Interviewer: The target is a phage tail protein from bacteria, possibly just one domain of it. Its sequence is: MSAPFIGEIRMAGFSYAPQPGWALCDGRVLAISQNPALFALIGITYGGDGQNTFALPDLRSRVPVNEGSAPGLSSYLLGQRSGIESVTLSYASLPSHSHALNVSSADGTLPTPVGEFLAKPIDKLGNADMQDFASAPNSIMNPTAVSGIPNSGQAHPNLQPYLCVNFIIALEGIFPSRN

The starting design is a 65-residue minibinder: DRNVRRVEVPPEDREDFLRFAYNRFLELAKGATVILKEDGLRVRFANGKRTRFRFDGDEMRIESD

This is the structural model for those sequences.
């Protein structure tokens, strides 16, 4: 196996960076004076103060994406970070919906609402309860009689199916020439 | 006290590597003094630490304080 390019990132199925010359891509800060060749290549693209320190890429809980712009897709800059792991739907994001009140247009036959539906009220000669309820629906009230209900506002997961592997970056190796 | 990183630079790329590194340190390393020499590159960082790039046969040695 040939020596890696300095700054080359590899996937690893183990939980450590092999010594010597590799580090985990966990955003750690390195001294420029101790890693000057890597600094010459990546600078402070991933962080650091640029005087004494610079940072490695942080691929913990992130997926890599190539920099640049493909037709019809977003633009990405090297070192750019974005995305969120969960999303909360706003009231404005809910699909329009409503709930109808089921009623009967027939004469009411029952005096109590439990288990029954509203119906046409009738007066049976002044001495009887009004019969406001029926045993079955056959119509609906004005659709606005019951207002819509917004989402509860609970966050939803926003992660693709994933399998965690580690990423390591070479601190030593072959300088990647532009020629 | 010294820290040596292994860097392989093909012989045909050595001048270009030194020029690239020189320009990158000038651009990126705030408060550093950067001196390009025929046989290497010397950098003194703002904290006083020093790094020297020099050829040693087929390999470039990088020595840091």
């Amino acid at each position: 196996m040939s020596a890696p390019f300095i700054g080359e990132i590899r996937m690893a199925g183990f939980s450590y960076a092999p010594q010597p010359g590799w580090a985990l891509c966990d955003g750690r800060v390195l001294a420029i004076s101790q890693n000057p060749a890597l600094f010459a290549l990546i600078g402070i693209t991933y962080g650091g103060d640029g005087q004494n320190t610079f940072a490695l890429p942080d691929l913990r809980s992130r997926v890599p994406v190539n920099e640049g712009s493909a037709p019809g897709l977003s633009s990405y800059l090297l070192g750019q970070r974005s995305g969120i792991e969960s999303v909360t739907l706003s009231y404005a994001s809910l699909p329009s919906h409503s709930h109808a009140l089921n009623v009967s247009s027939a004469d009411g036959t029952l005096p109590t609402p439990v288990g029954e539906f509203l119906a046409k009220p009738i007066d049976k000669l002044g001495n009887a309860d009004m019969q406001d309820f029926a045993s079955a629906p056959n119509s609906i009230m004005n659709p606005t009689a019951v207002s819509g209900i917004p989402n509860s506002g609970q966050a939803h997961p926003n992660l693709q199916p994933y399998l965690c592997v580690n990423f390591i970056i070479a601190l030593e190796g072959i300088f990647p020439s532009r020629n | 006290d010294r820290n040596v990183r292994r860097v392989e630079v093909p012989p045909e790329d050595r001048e270009d590597f030194l020029r690239f590194a020189y320009n990158r340190f000038l651009e990126l390393a705030k408060g550093a003094t950067v001196i390009l020499k025929e046989d290497g590159l010397r950098v003194r960082f703002a904290n006083g630490k020093r790094t020297r790039f020099r050829f040693d046969g087929d390999e470039m040695r990088i020595e840091s304080d």

Where does it sit on the target?

Designer: It covers a largely helical stretch of the target from I32 to L41, the loop around G50 to N52, and the tail from L171 to N179. All structures here are models, and each verdict on whether binding rises, falls or holds is computed rather than measured.

Interviewer: The first trial is D16V, in the binder's first helix. What happens?

Designer: It is predicted to be harmless, with no real gain, so the starting design remains the parent, the best design so far. Aspartate hydrogen-bonds to target N179, while valine only grazes it. That bond seems to contribute little.

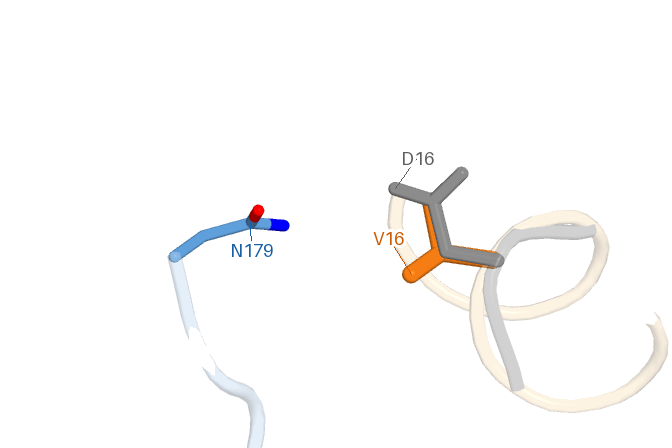
D16V beside target N179, with the old side chain in gray, the new one in orange and target residues in blue. These views use one predicted model apiece and draw its polar contacts as dashes; the text follows the consensus of the predictions, so the two can differ.

Interviewer: What about N3T, in the binder's first strand?

Designer: Predicted affinity is about the same, and the parent stays. Asparagine rests against target Q34 and hydrogen-bonds to it. The shorter threonine loses the packing but keeps a hydrogen bond, so either small polar residue appears to serve.

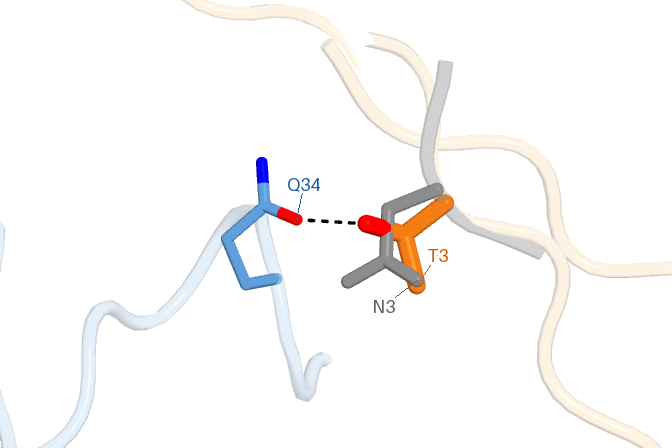
N3T with target Q34.

Interviewer: And N3T/D13R/F45Y together?

Designer: The predicted effect is positive, and this becomes the parent. Binder T3 again bonds to target Q34. In a binder loop, D13 lay against target S177, whereas the longer arginine reaches the backbone of N179. In the third strand, Y45 keeps phenylalanine's contacts with target I32 and S33. Binder V7 also picks up target F175. Since N3T alone was neutral, the other replacements or the combination probably account for the gain.

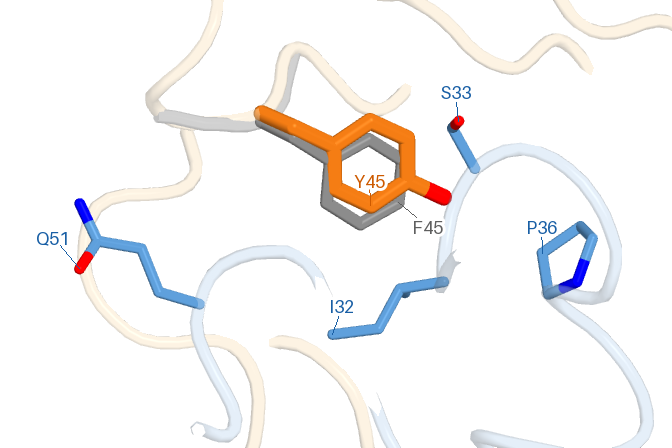
F45Y among target I32, S33, P36 and Q51.

Interviewer: How does V7I/L28F fare?

Designer: It is predicted to destabilize the complex and is dropped. In the first strand, isoleucine keeps valine's contact with target I6 but trades F175 for A37. In the helix, F28 still meets target F39 and adds G43. Meanwhile binder R5 loses its hydrogen bond to target N35 and its packing against L171 and E172. The extra bulk may shift the strand, though neither replacement can be singled out.

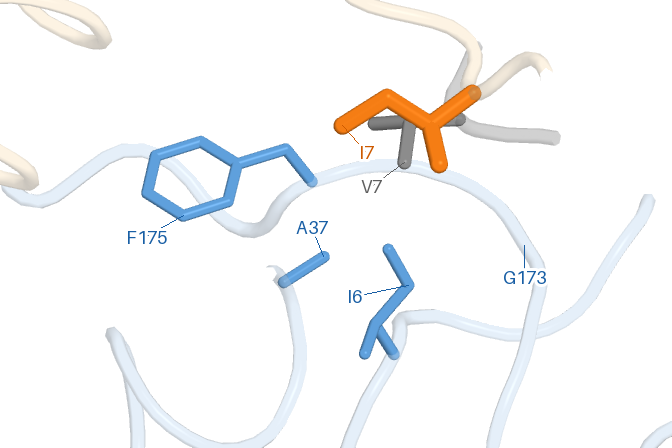
V7I with target I6, A37, G173 and F175.

Interviewer: What does R6T/F53P do?

Designer: It is predicted to be very harmful, and the parent stands. Binder R6 made a backbone hydrogen bond with target G173, and F53, in the fourth strand, lay against target P36. The variant has no reliable placement, so its contacts are unknown. Proline lacks the amide hydrogen used in strand pairing and could disrupt the binder's sheet, but R6T may contribute too.

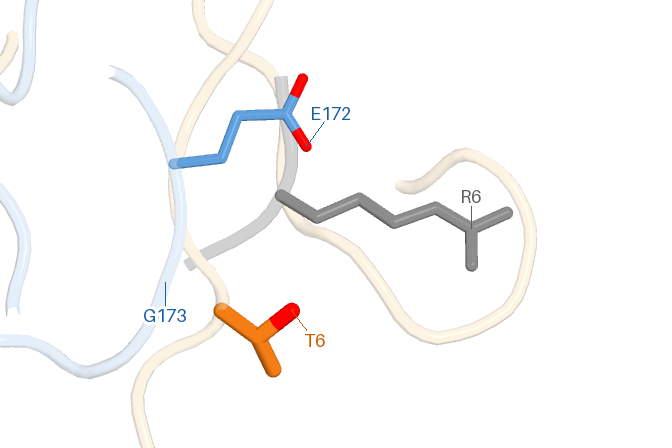
R6T near target E172 and G173, with the variant laid onto the earlier design's pose.

Interviewer: And R5E/R24F?

Designer: Predicted affinity is far lower, so it is set aside. Binder R5 formed a salt bridge with target E172 and a hydrogen bond to N35. From the helix, R24 bonded to the backbone of target A40 and L41. Again, no trustworthy pose emerges. Glutamate could repel E172, and a phenyl ring cannot donate arginine's hydrogen bonds, so both replacements are plausible causes.

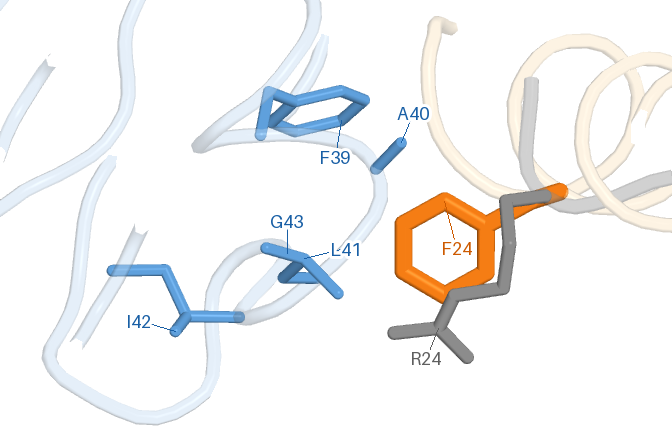
R24F beside target F39 through G43.

Interviewer: What about D1S, at the binder's N-terminus?

Designer: That replacement is predicted to be helpful and is carried forward. Neither residue makes a lasting contact with the target, and binder R5 even loses its salt bridge to target E172. The contacts don't explain this gain.

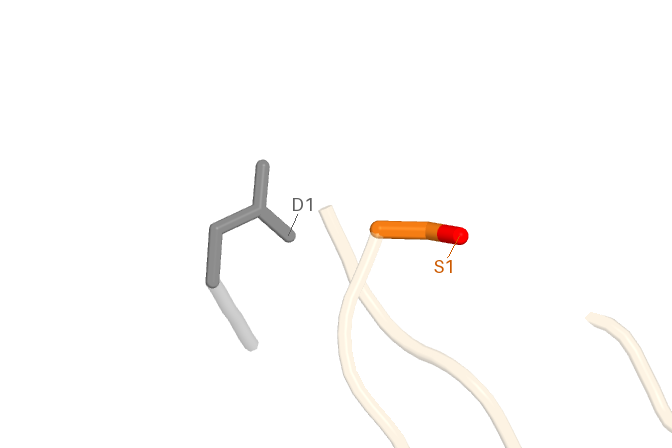
D1S, with the old binder laid onto the new pose and no target residue close enough to draw.

Interviewer: What happens with F20L, in the helix?

Designer: The predicted effect is strongly negative, and phenylalanine stays. Its ring spans target A40, L41 and F175, while leucine reaches only F175. Binder R6 also loses a backbone hydrogen bond to target E172, and the return of R5's salt bridge does not compensate. The ring probably fills a hydrophobic space between the target's helix and tail that leucine cannot.

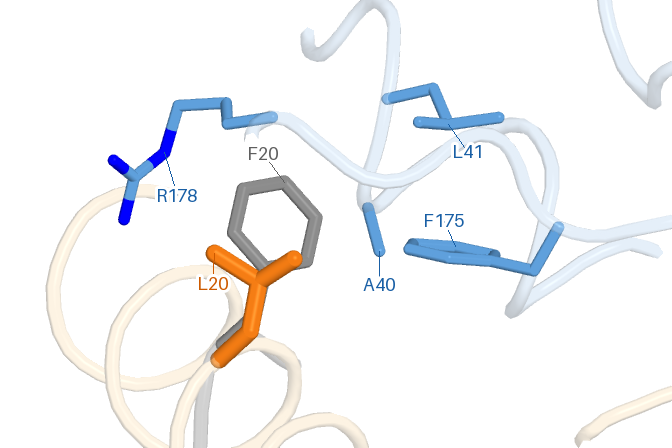
F20L with target A40, L41, F175 and R178.

Interviewer: How about R6V/R13L/R24V?

Designer: The trio is predicted to destabilize the complex severely and is discarded. Binder R6 had backbone bonds to target E172 and G173, R13 only brushed S177 and N179, and R24 bonded to the backbone of A40 and L41. The variant cannot be placed with confidence. Both trials replacing R24 lose the pose, which suggests its hydrogen bonds matter, but neither changes it alone.

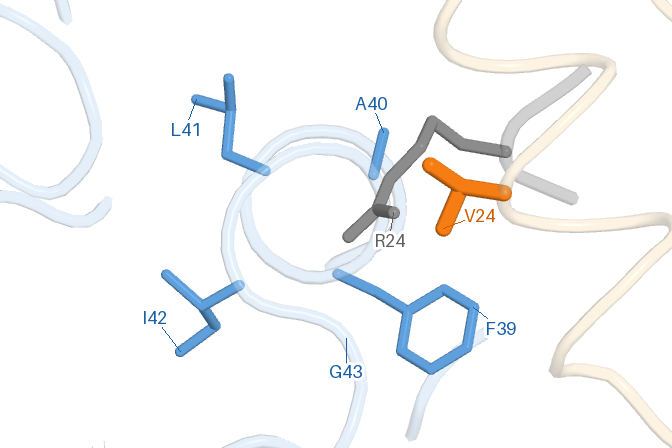
R24V beside target F39 through G43.

Interviewer: And E8R/D16E?

Designer: Predicted affinity is higher, making this the parent. Binder position 8 keeps its backbone bonds with target G173 and F175 and its contact with I174, despite the charge reversal. D16 was by now hardly reaching target N179, whereas E16 hydrogen-bonds to S177 and N179 and leans on F175. Glutamate's extra carbon plausibly supplies the reach that aspartate and valine lack, although R8 may share the credit.

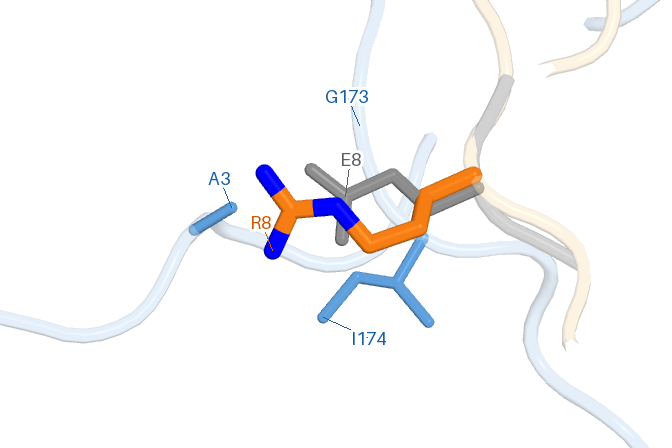
E8R with target A3, G173 and I174.

Interviewer: What does A21V do in the helix?

Designer: It is predicted to stabilize the complex, and it joins the parent. Alanine only skims target A40, while valine sits against it. Binder F53 and I62 lose contact with target A37, but filling this small hydrophobic gap apparently outweighs that.

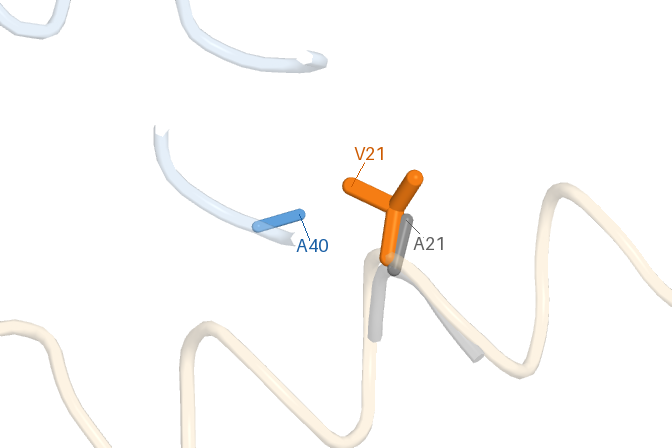
A21V next to target A40.

Interviewer: How does V7P turn out?

Designer: It is predicted to be harmful, so valine remains. Valine nestles against target I6 and F175, while proline makes only glancing contact with I6 and G173. Binder R6 loses its backbone bond to target E172, and new polar contacts from T3 and R5 don't make up the difference. Proline likely distorts the strand as well as weakening the packing.

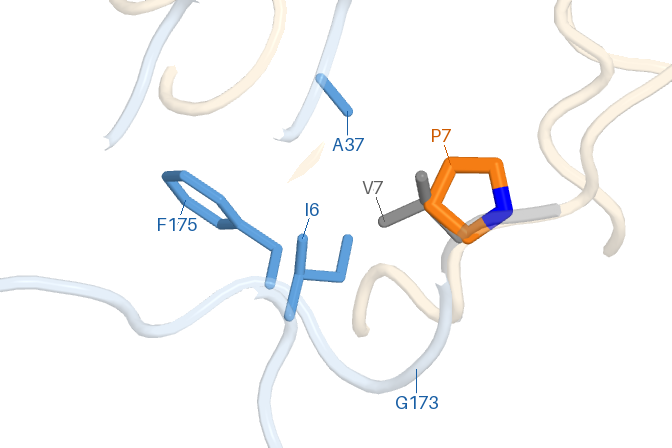
V7P with target I6, A37, G173 and F175.

Interviewer: What about E16K/F20M/Y45F?

Designer: Predicted affinity is lower, and the parent is unchanged. Binder K16 gives up glutamate's bonds to target S177 and N179 and its contact with F175. M20, like leucine earlier, keeps target F175 but loses A40 and L41. F45 touches target I32 and S33 as tyrosine did. The losses at 16 and 20 are the likelier causes, though this trial cannot separate the replacements.

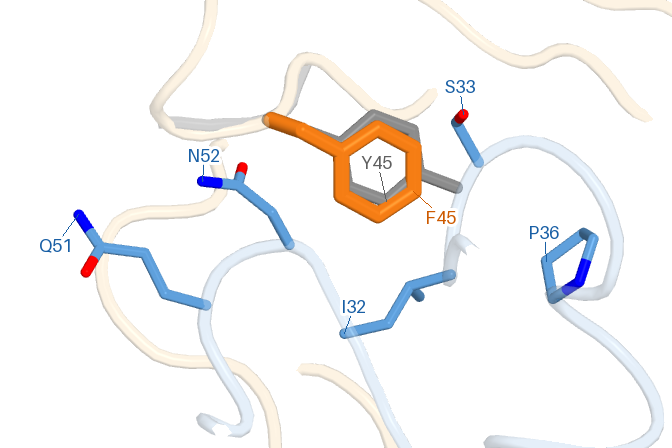
Y45F among target I32, S33, P36, Q51 and N52.

Interviewer: And A29Y, in the loop after the binder's helix?

Designer: The predicted effect is negative, so alanine is kept. Alanine touches only target F39. Tyrosine adds I32 and Q51, with a hydrogen bond to the Q51 backbone. However, binder K30 loses its backbone bond with target G50, and R24 loses its bond to L41. The large ring may gain its contacts by pushing its neighbours out of position.

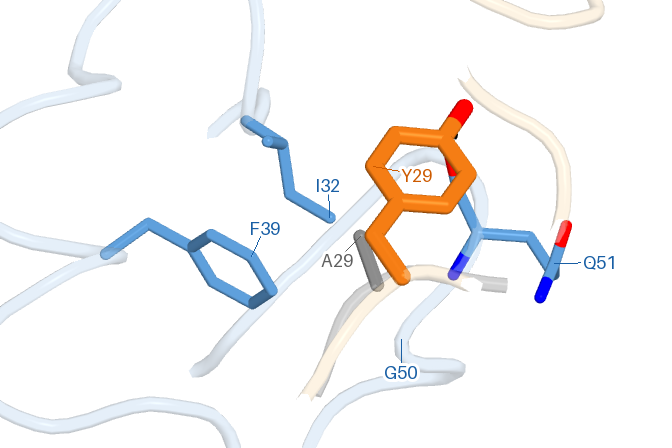
A29Y with target I32, F39, G50 and Q51.

Interviewer: What happens with F25W, in the helix?

Designer: It is predicted to be very harmful and is not kept. Both rings contact target I32, P36 and F39. Farther away, binder R13 loses target S177 and E16 loses F175, while V21 and T51 gain contacts. The larger indole may fit poorly and tilt the helix, but the contacts only partly explain so large a drop.

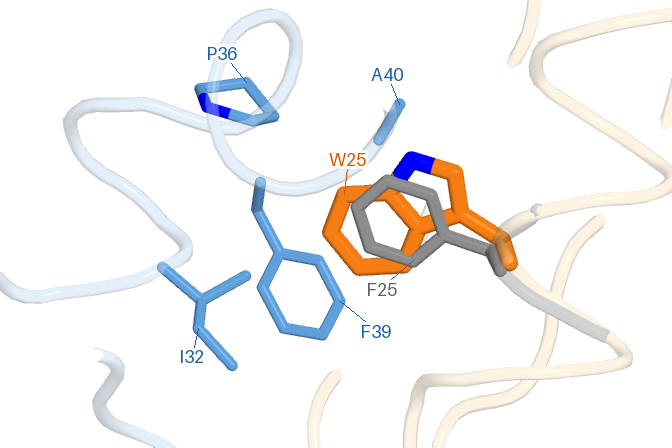
F25W with target I32, P36, F39 and A40.

Interviewer: Which design comes out best overall?

Designer: The parent established by A21V, which carries D1S/N3T/E8R/D13R/D16E/A21V/F45Y. Its predicted affinity is far higher than the starting design's, and its interface is modelled with confidence. Its sequence is: SRTVRRVRVPPERREEFLRFVYNRFLELAKGATVILKEDGLRVRYANGKRTRFRFDGDEMRIESD

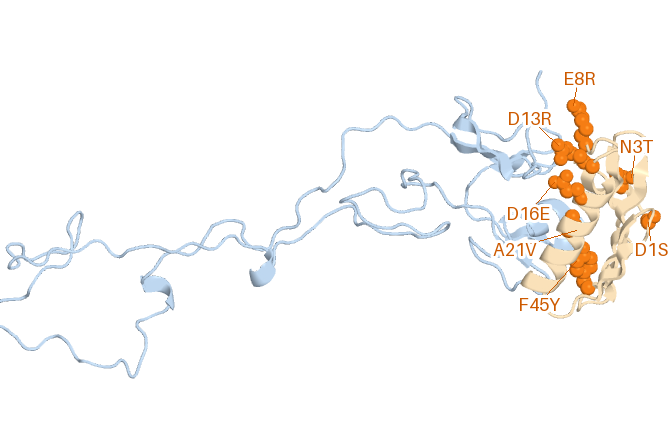
The final complex, with the target in pale blue, the binder in pale orange and side chains that differ from the start as orange spheres.

Interviewer: So what does this target want from a binder?

Designer: The predictions favor a closely fitted hydrophobic centre on the binder's helix. That means phenylalanine at 20 across target A40, L41 and F175, valine at 21 against A40, and phenylalanine at 25 over I32, P36 and F39. Beside it, they favor an intact first strand, with valine at 7 and backbone bonds from positions 6 and 8 to the target's tail.

Long polar side chains appear to suit the rim: binder R24 at the backbone of target A40 and L41, R5 near N35 and E172, and R13 and E16 at S177 and N179. That evidence comes from combined replacements, so it is less certain.

The predictions argue against leucine and probably methionine at binder position 20, tryptophan at 25, tyrosine at 29 and proline in the strands. Added bulk looks useful where it fills a gap, as at 21, and costly where it disturbs existing backbone hydrogen bonds.